Designing a minibinder against a bacterial SWIM-type domain-containing protein

Target sequence: MARITLFAQSDAEEPFEVVFTREDGKLTIRCNCPEGISDRICEHKTRLASNDYLMLANPGEMRELMEAHLWVIQSPVSDLLLRLFDLQRDDKQDDRLREKIEHEIALAMKEGSLIDSP

Starting binder sequence: NEPLEEFEEEFDFFFYVLKKLAKRLKRLIGSDDGSEHRIEYVLAQIIYSIEAIVYFMESFEQYMEEERNRRRRRRRRRRR

Co-folded model of the target and the binder:
Amino acid sequence: MARITLFAQSDAEEPFEVVFTREDGKLTIRCNCPEGISDRICEHKTRLASNDYLMLANPGEMRELMEAHLWVIQSPVSDLLLRLFDLQRDDKQDDRLREKIEHEIALAMKEGSLIDSP
Amino acid sequence: NEPLEEFEEEFDFFFYVLKKLAKRLKRLIGSDDGSEHRIEYVLAQIIYSIEAIVYFMESFEQYMEEERNRRRRRRRRRRR
């Protein structure tokens, strides 16, 4: 088992904790923010999984962020995140499709998704 | 393990990630579903990766400078 813990920007007094776990070829992502505790997607998980270092509370964790991002690139979560980003920027604002994609991402992060690694 | 050997291993890792992202970008540019938004997303990931590499390089340079300073101090103490 490999584990990467990153601290995410927060309006609260303490940063939120986002944990990437690679176990038996499966990637899980958890966040201790209110949305993450409810097993929903949150901006902390989605931005860190997208290699967005501006979400890091601690810039000294950039190497760890790169490795966590590699795990995401090698999983089906990366294409779902790409699709979500596209929908969020779309003028049409298809809420039903967006919510479906958000649900798929949340489920993959909670239960684990296979990493396509050699 | 030599510090240079560890540095080379980290470079191999960072460039592997960059190669994966470059392939993803080329696929989007060459396909009909390579929207401007999707291209922006992958470009942002590439830019973030480059900035992480720069941060790593600066940290490594600082570590090597500190190591050279420790070696200079040890040589002066031996000469006393």
């Amino acid at each position: 088992m490999a584990r990467i813990t990153l601290f995410a920007q927060s309006d609260a007094e303490e940063p939120f904790e986002v944990v990437f776990t690679r176990e038996d070829g499966k990637l899980t992502i958890r966040c201790n923010c209110p949305e993450g505790i409810s097993d929903r997607i949150c901006e902390h998980k989605t931005r860190l999984a997208s290699n967005d270092y501006l979400m890091l509370a601690n810039p000294g964790e950039m190497r760890e962020l790169m490795e966590a991002h590699l795990w995401v690139i090698q999983s089906p979560v990366s294409d779902l995140l790409l699709r979500l980003f596209d929908l969020q920027r779309d003028d049409k604002q298809d809420d039903r499709l967006r919510e479906k994609i958000e649900h798929e991402i949340a489920l993959a992060m909670k239960e684990g998704s296979l990493i396509d690694s050699p | 393990n030599e510090p240079l050997e560890e540095f080379e291993e980290e470079f191999d890792f960072f460039f592997y990630v960059l190669k994966k992202l470059a392939k993803r970008l080329k696929r989007l540019i060459g396909s009909d579903d390579g929207s401007e938004h999707r291209i922006e997303y992958v470009l942002a990931q590439i830019i973030y990766s480059i900035e992480a590499i720069v941060y790593f390089m600066e940290s490594f340079e600082q570590y090597m400078e500190e190591e050279r300073n420790r070696r200079r101090r040890r040589r002066r103490r031996r000469r006393r």

All structures and outcomes here are computed predictions, and none has been measured in the laboratory.

Step 1. What happens when the starting binder takes L28V in helix 1 and Q45R in helix 2? Prediction: It ranks far lower, so the starting design remains the current lead. Binder Q45 hydrogen-bonds through its backbone to target N51 and rests against H69, while binder L28 has no lasting target contact. The mutant cannot be placed reliably on the target, and neither mutation can be singled out.

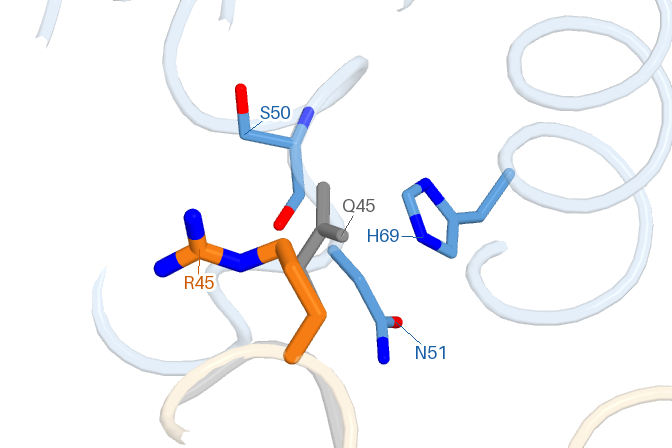
Q45R near target S50, N51 and H69, with the old side chain gray, the new one orange and target residues blue. Throughout, dashed lines are the polar contacts of just the one model drawn; the description keeps to bonds found in a majority of the models.

Step 2. How does the binder respond to E10D and L21Q in helix 1, with H37F in helix 2? Prediction: It is predicted to bind more tightly, and all three mutations carry forward. The shorter D10 keeps the salt bridge to target R63. Position 21 trades a nonpolar contact with target I73 for a hydrogen bond to H69. F37 lies against target D86 and R89, without the histidine's hydrogen bond to D86. Binder R24 also loses its salt bridge to target D79, so the gain is the net result of several exchanges.

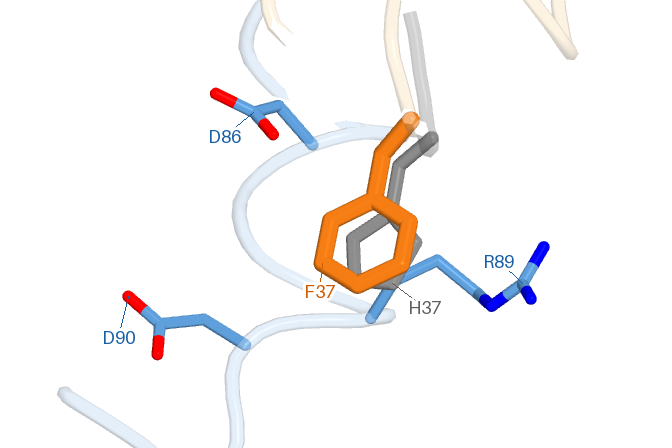
H37F beside target D86, R89 and D90.

Step 3. What do F13Y and F14Y in helix 1 do alongside R38Q in helix 2? Prediction: Together they greatly diminish binding and are discarded. Binder F13 covers target R63, M66, E67 and L70, F14 shares R63 and M66, and R38 pairs with target D86. No dependable complex emerges for the mutant. Burying hydroxyl groups may be costly, as may removing the salt bridge.

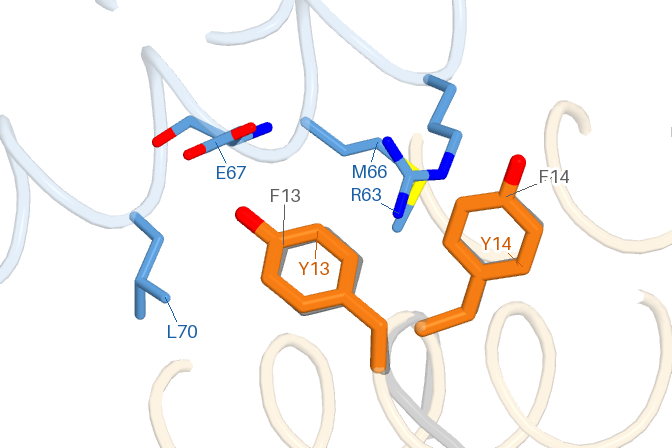
F13Y and F14Y with target R63, M66, E67 and L70.

Step 4. What follows from K20V in helix 1 and S49L in helix 2? Prediction: The design is expected to bind much more weakly, and the current lead stays. V20 touches target I73 as well as L70, and L49 reaches target M66. However, the hydrogen bonds from binder S49 and the Q45 backbone to target N51 disappear, as does binder R24's bond to target S78. The added nonpolar contact may not repay those losses.

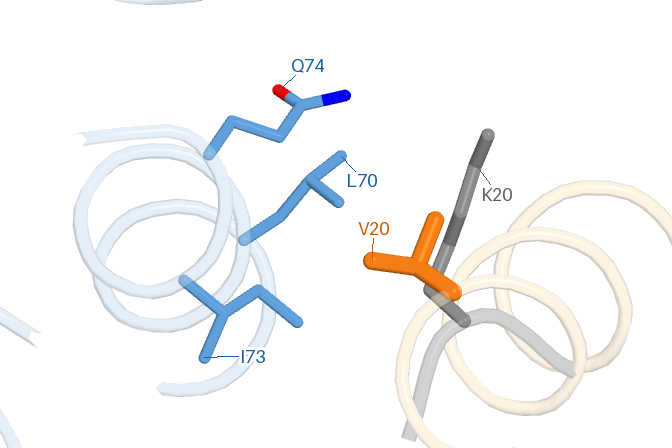
K20V near target L70, I73 and Q74.

Step 5. How does the binder fare with F13L and F14M in helix 1, plus A52K in helix 2? Prediction: It ranks far lower, and none of these is kept. L13 retains only target E67, and M14 only M66. K52 leaves target M62 to touch Y53 and M66 and hydrogen-bond to N51. Reduced coverage of the target helix could be responsible, but so could a charge placed beside methionine.

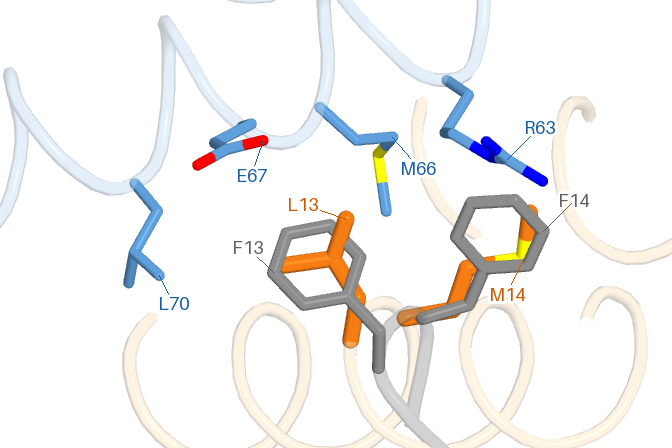
F13L and F14M facing target R63, M66, E67 and L70.

Step 6. What is the effect of Y55G, which removes a side chain from helix 2? Prediction: Binding is essentially unchanged, and the current lead keeps its tyrosine. Y55 leans on target M62, whereas glycine makes no persistent contact. A side chain can apparently touch the target while contributing little.

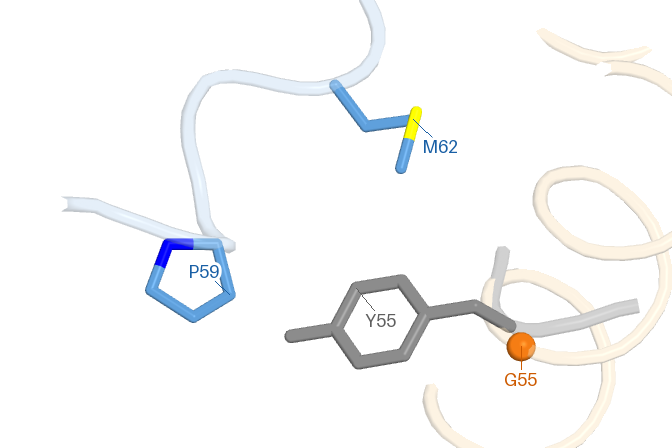
Y55G near target P59 and M62.

Step 7. And what of Y48T, in the same helix? Prediction: This mutant is predicted to bind far more weakly and is set aside. Binder Y48 spreads across target N51, D52 and Y53. Threonine still touches N51 and Y53 and adds a hydrogen bond to the N51 backbone, but loses D52. Even a new salt bridge from binder R27 to target D79 does not compensate, suggesting that the broad ring matters here.

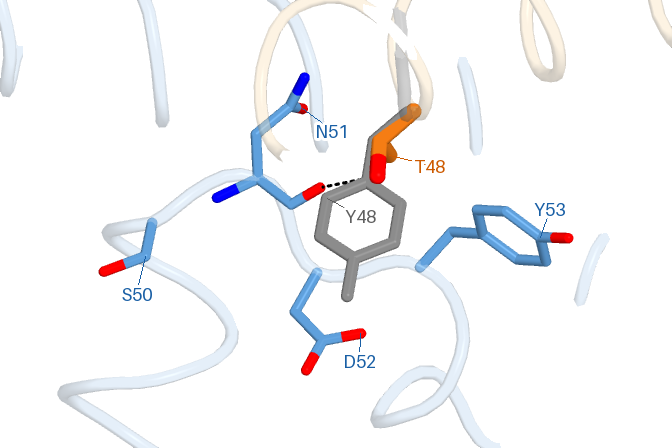
Y48T beside target S50, N51, D52 and Y53.

Step 8. Where does F13Q in helix 1, combined with F37M and E40W in helix 2, leave the design? Prediction: It ranks far below the current lead, which stands. The mutations replace the ring over target M66 and L70, the ring against D86 and R89, and binder E40's salt bridge to R89. The resulting arrangement is too uncertain to read contacts from. A polar glutamine plausibly suits the M66 and L70 patch poorly, though it is not tested alone.

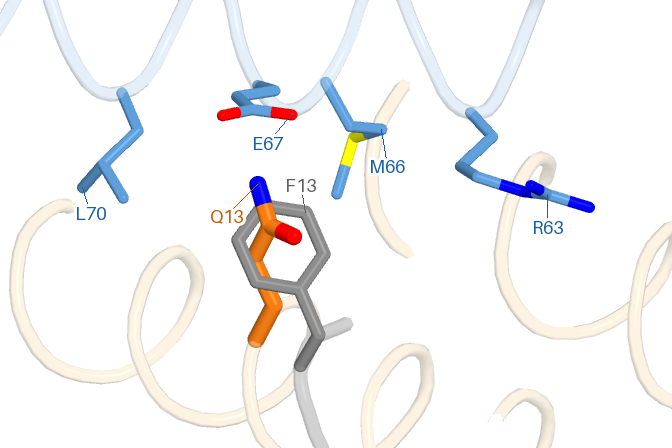
F13Q with target R63, M66, E67 and L70.

Step 9. What comes of pairing R24A in helix 1 with R38F in helix 2? Prediction: The pair sharply diminishes binding and is dropped. Binder R24 hydrogen-bonds to the backbone of target S78, while R38 lies along target L82 and pairs with D86. The mutant's position on the target is unresolved. Alanine may be too short, or phenylalanine too rigid, for these sites.

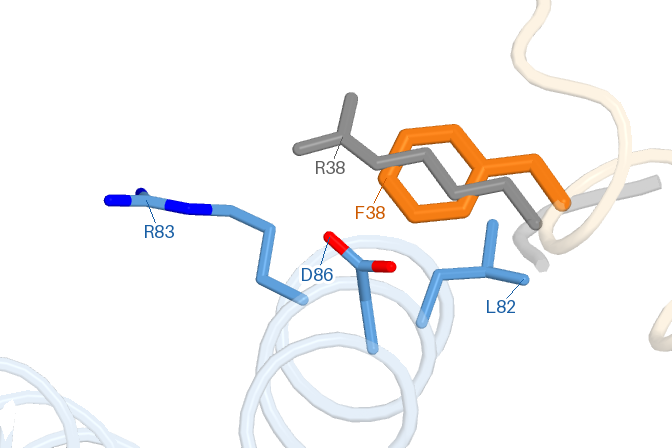
R38F near target L82, R83 and D86.

Step 10. How does D10F, early in helix 1, affect the design? Prediction: The mutant binds more weakly in the model, so aspartate stays. Phenylalanine touches target R63 but cannot form the salt bridge. Nearby, binder F13 loses target L70 and F14 loses R63. Position 10 seems better served by an acid than by a bulky ring.

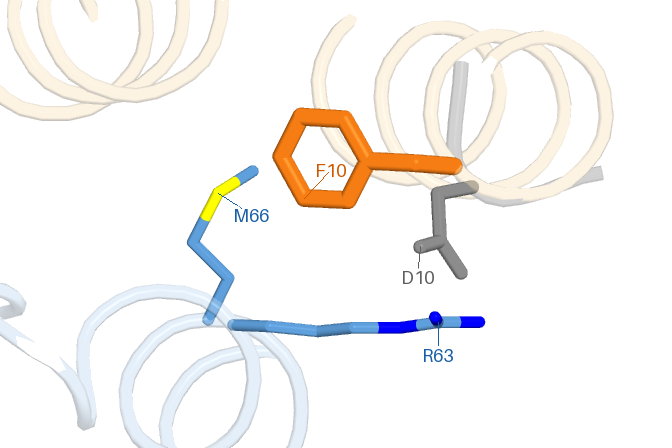
D10F beside target R63 and M66.

Step 11. What does A52I do in helix 2? Prediction: It boosts binding, and this design becomes the current lead. Alanine touches only target M62, whereas isoleucine also reaches Y53 and M66, and binder R27 gains a salt bridge to target D79. The larger side chain probably fills a hydrophobic space. K52 reached Y53 and M66 too in step 5, but was charged and came with other mutations.

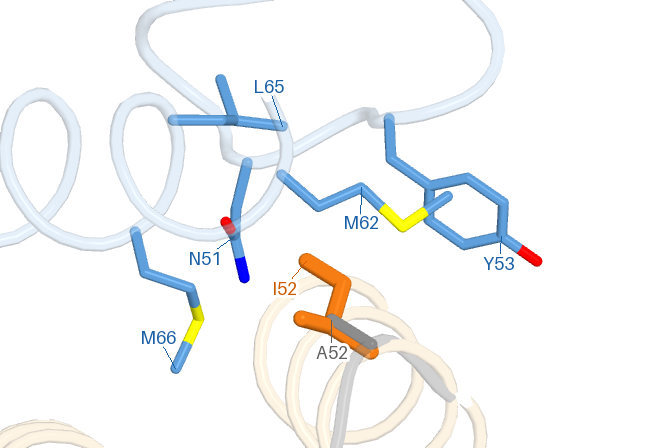
A52I among target N51, Y53, M62, L65 and M66.

Step 12. What happens when F14D puts an acid in helix 1? Prediction: The design ranks about level with the current lead, and F14 is retained. Phenylalanine lies against target R63 and M66, while aspartate keeps M66 and forms a salt bridge with R63. Charge pairing may offset the lost ring. This tolerance hints that position 14 was not the main problem in steps 3 and 5.

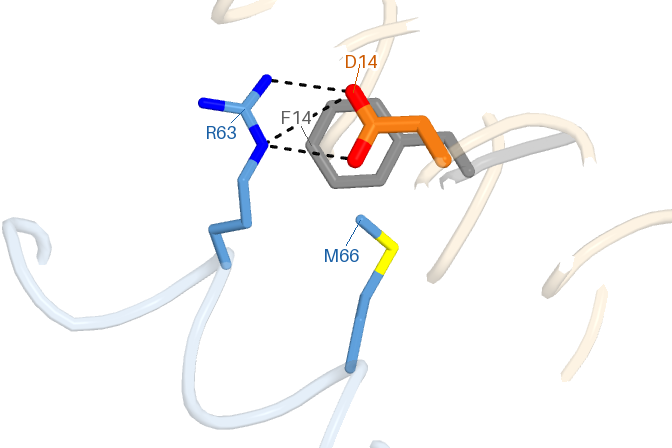
F14D next to target R63 and M66.

Step 13. How does Q21N, a shorter amide in helix 1, compare? Prediction: Binding hardly changes, and Q21 stays. Both side chains hydrogen-bond to target H69, so either length seems adequate. Other contacts lapse, including binder K20's with target L70, at no evident cost.

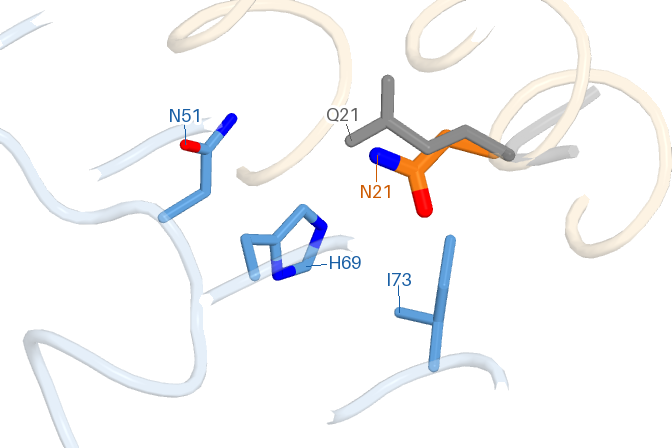
Q21N near target N51, H69 and I73.

Step 14. What results from R24Y in helix 1 together with R38M in helix 2? Prediction: The design is expected to bind more tightly and takes over as the current lead. Where R24 touched target I73 and bonded to the S78 backbone, Y24 hydrogen-bonds to S78 and D79 and rests on L82. M38 gives up the salt bridge to target D86 but lies along L82, R83 and D86, removing a positive charge near R83. Better coverage of L82 and less repulsion may both help. Read beside step 9, this suggests that the choice of replacements matters more than keeping the arginines.

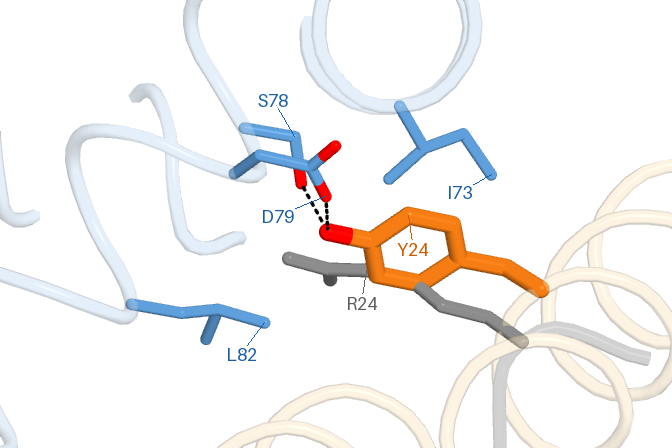
R24Y with target I73, S78, D79 and L82.

Step 15. What do F37L, Y41V and E51D, all in helix 2, do together? Prediction: The ranking barely moves, and they are not adopted. L37 keeps target R89 and adds D86. V41 loses the tyrosine's contact with target R89 and its hydrogen bond to the F85 backbone, but touches L82 and F85. D51 preserves the hydrogen bond to target Y53. Smaller side chains appear able to cover much the same ground.

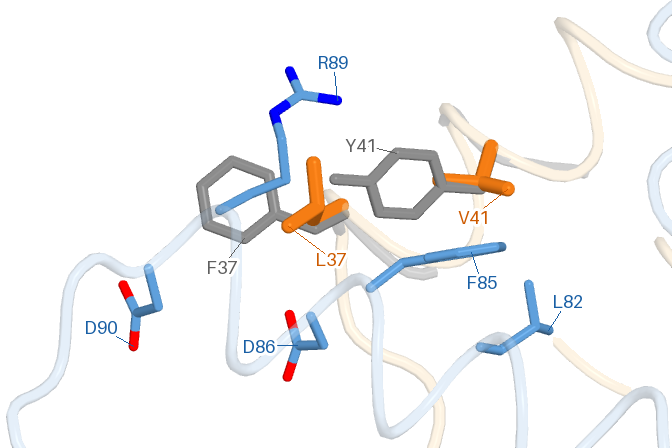
Y41V and F37L near target L82, F85, D86, R89 and D90.

Step 16. How about S35T in the binder's loop, with E51Q and R73H in helix 2? Prediction: Binding stays about the same, as does the current lead. T35 keeps serine's hydrogen bond to target D86, and Q51 keeps glutamate's to target Y53, suggesting that this bond needs no charge. Binder position 73 has no stable target contact with either residue.

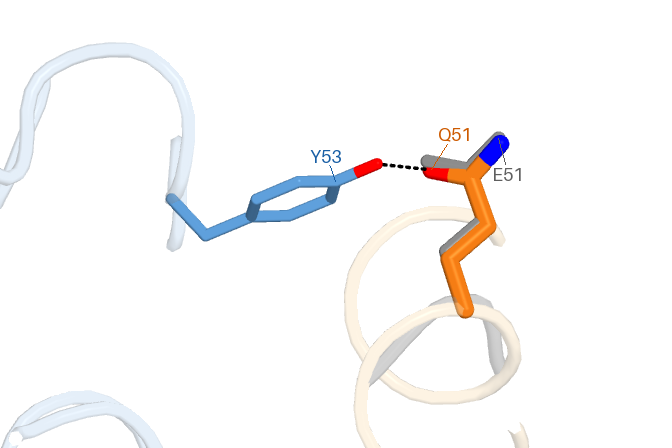
E51Q beside target Y53.

Step 17. What does Q45R do when paired with R73H, both in helix 2? Prediction: The design ranks on a par with the current lead, which is kept. R45 preserves the contacts with target S50 and N51, loses H69 and gains a salt bridge to D52. Binder E40 loses its salt bridge to target R89, and H73 remains uninvolved. Arginine is thus tolerated here, so the drop in step 1 may reflect L28V or the earlier sequence background.

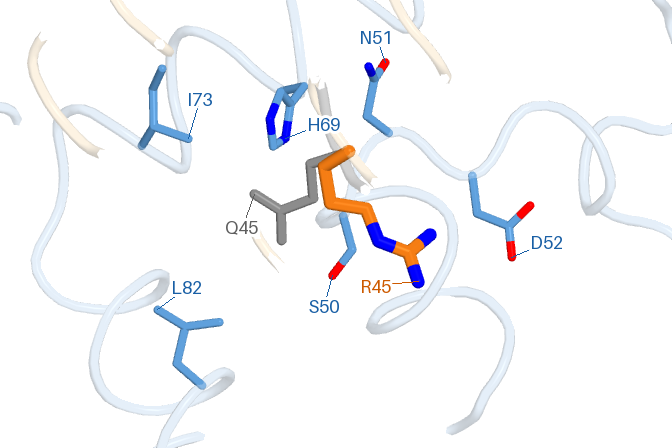
Q45R among target S50, N51, D52, H69, I73 and L82.

The best design overall comes from step 14 and carries E10D, L21Q, R24Y, H37F, R38M and A52I. It ranks far higher than the start, and its interface is modelled with confidence.

Final binder sequence: NEPLEEFEEDFDFFFYVLKKQAKYLKRLIGSDDGSEFMIEYVLAQIIYSIEIIVYFMESFEQYMEEERNRRRRRRRRRRR

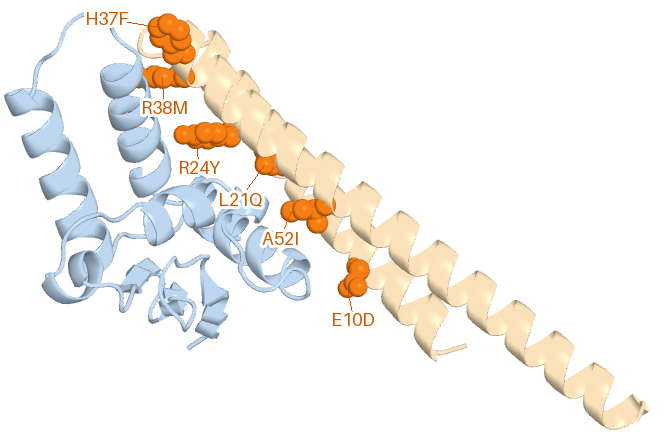
The final complex, with the target pale blue, the binder pale orange and side chains that differ from the start as orange spheres.

What does this target want from a binder? The predictions favor hydrophobic coverage of target Y53, M62, M66 and L70, supplied by binder F13, V17 and I52. The clearest single-mutation evidence supports isoleucine at 52, a broad ring at 48 across target N51 to Y53, and an acid at 10 facing target R63. Combined mutations support Y24 and M38 around target S78 to D86, and an amide at 21 for target H69. Binder positions 14, 37, 41, 45, 51 and 55 allow some latitude.

The predictions argue against shrinking Y48 to threonine or putting phenylalanine at 10. Replacing F13, placing lysine at 52, losing S49's hydrogen bond to target N51, and combining alanine at 24 with phenylalanine at 38 also look risky, although each is seen only in a design with multiple mutations.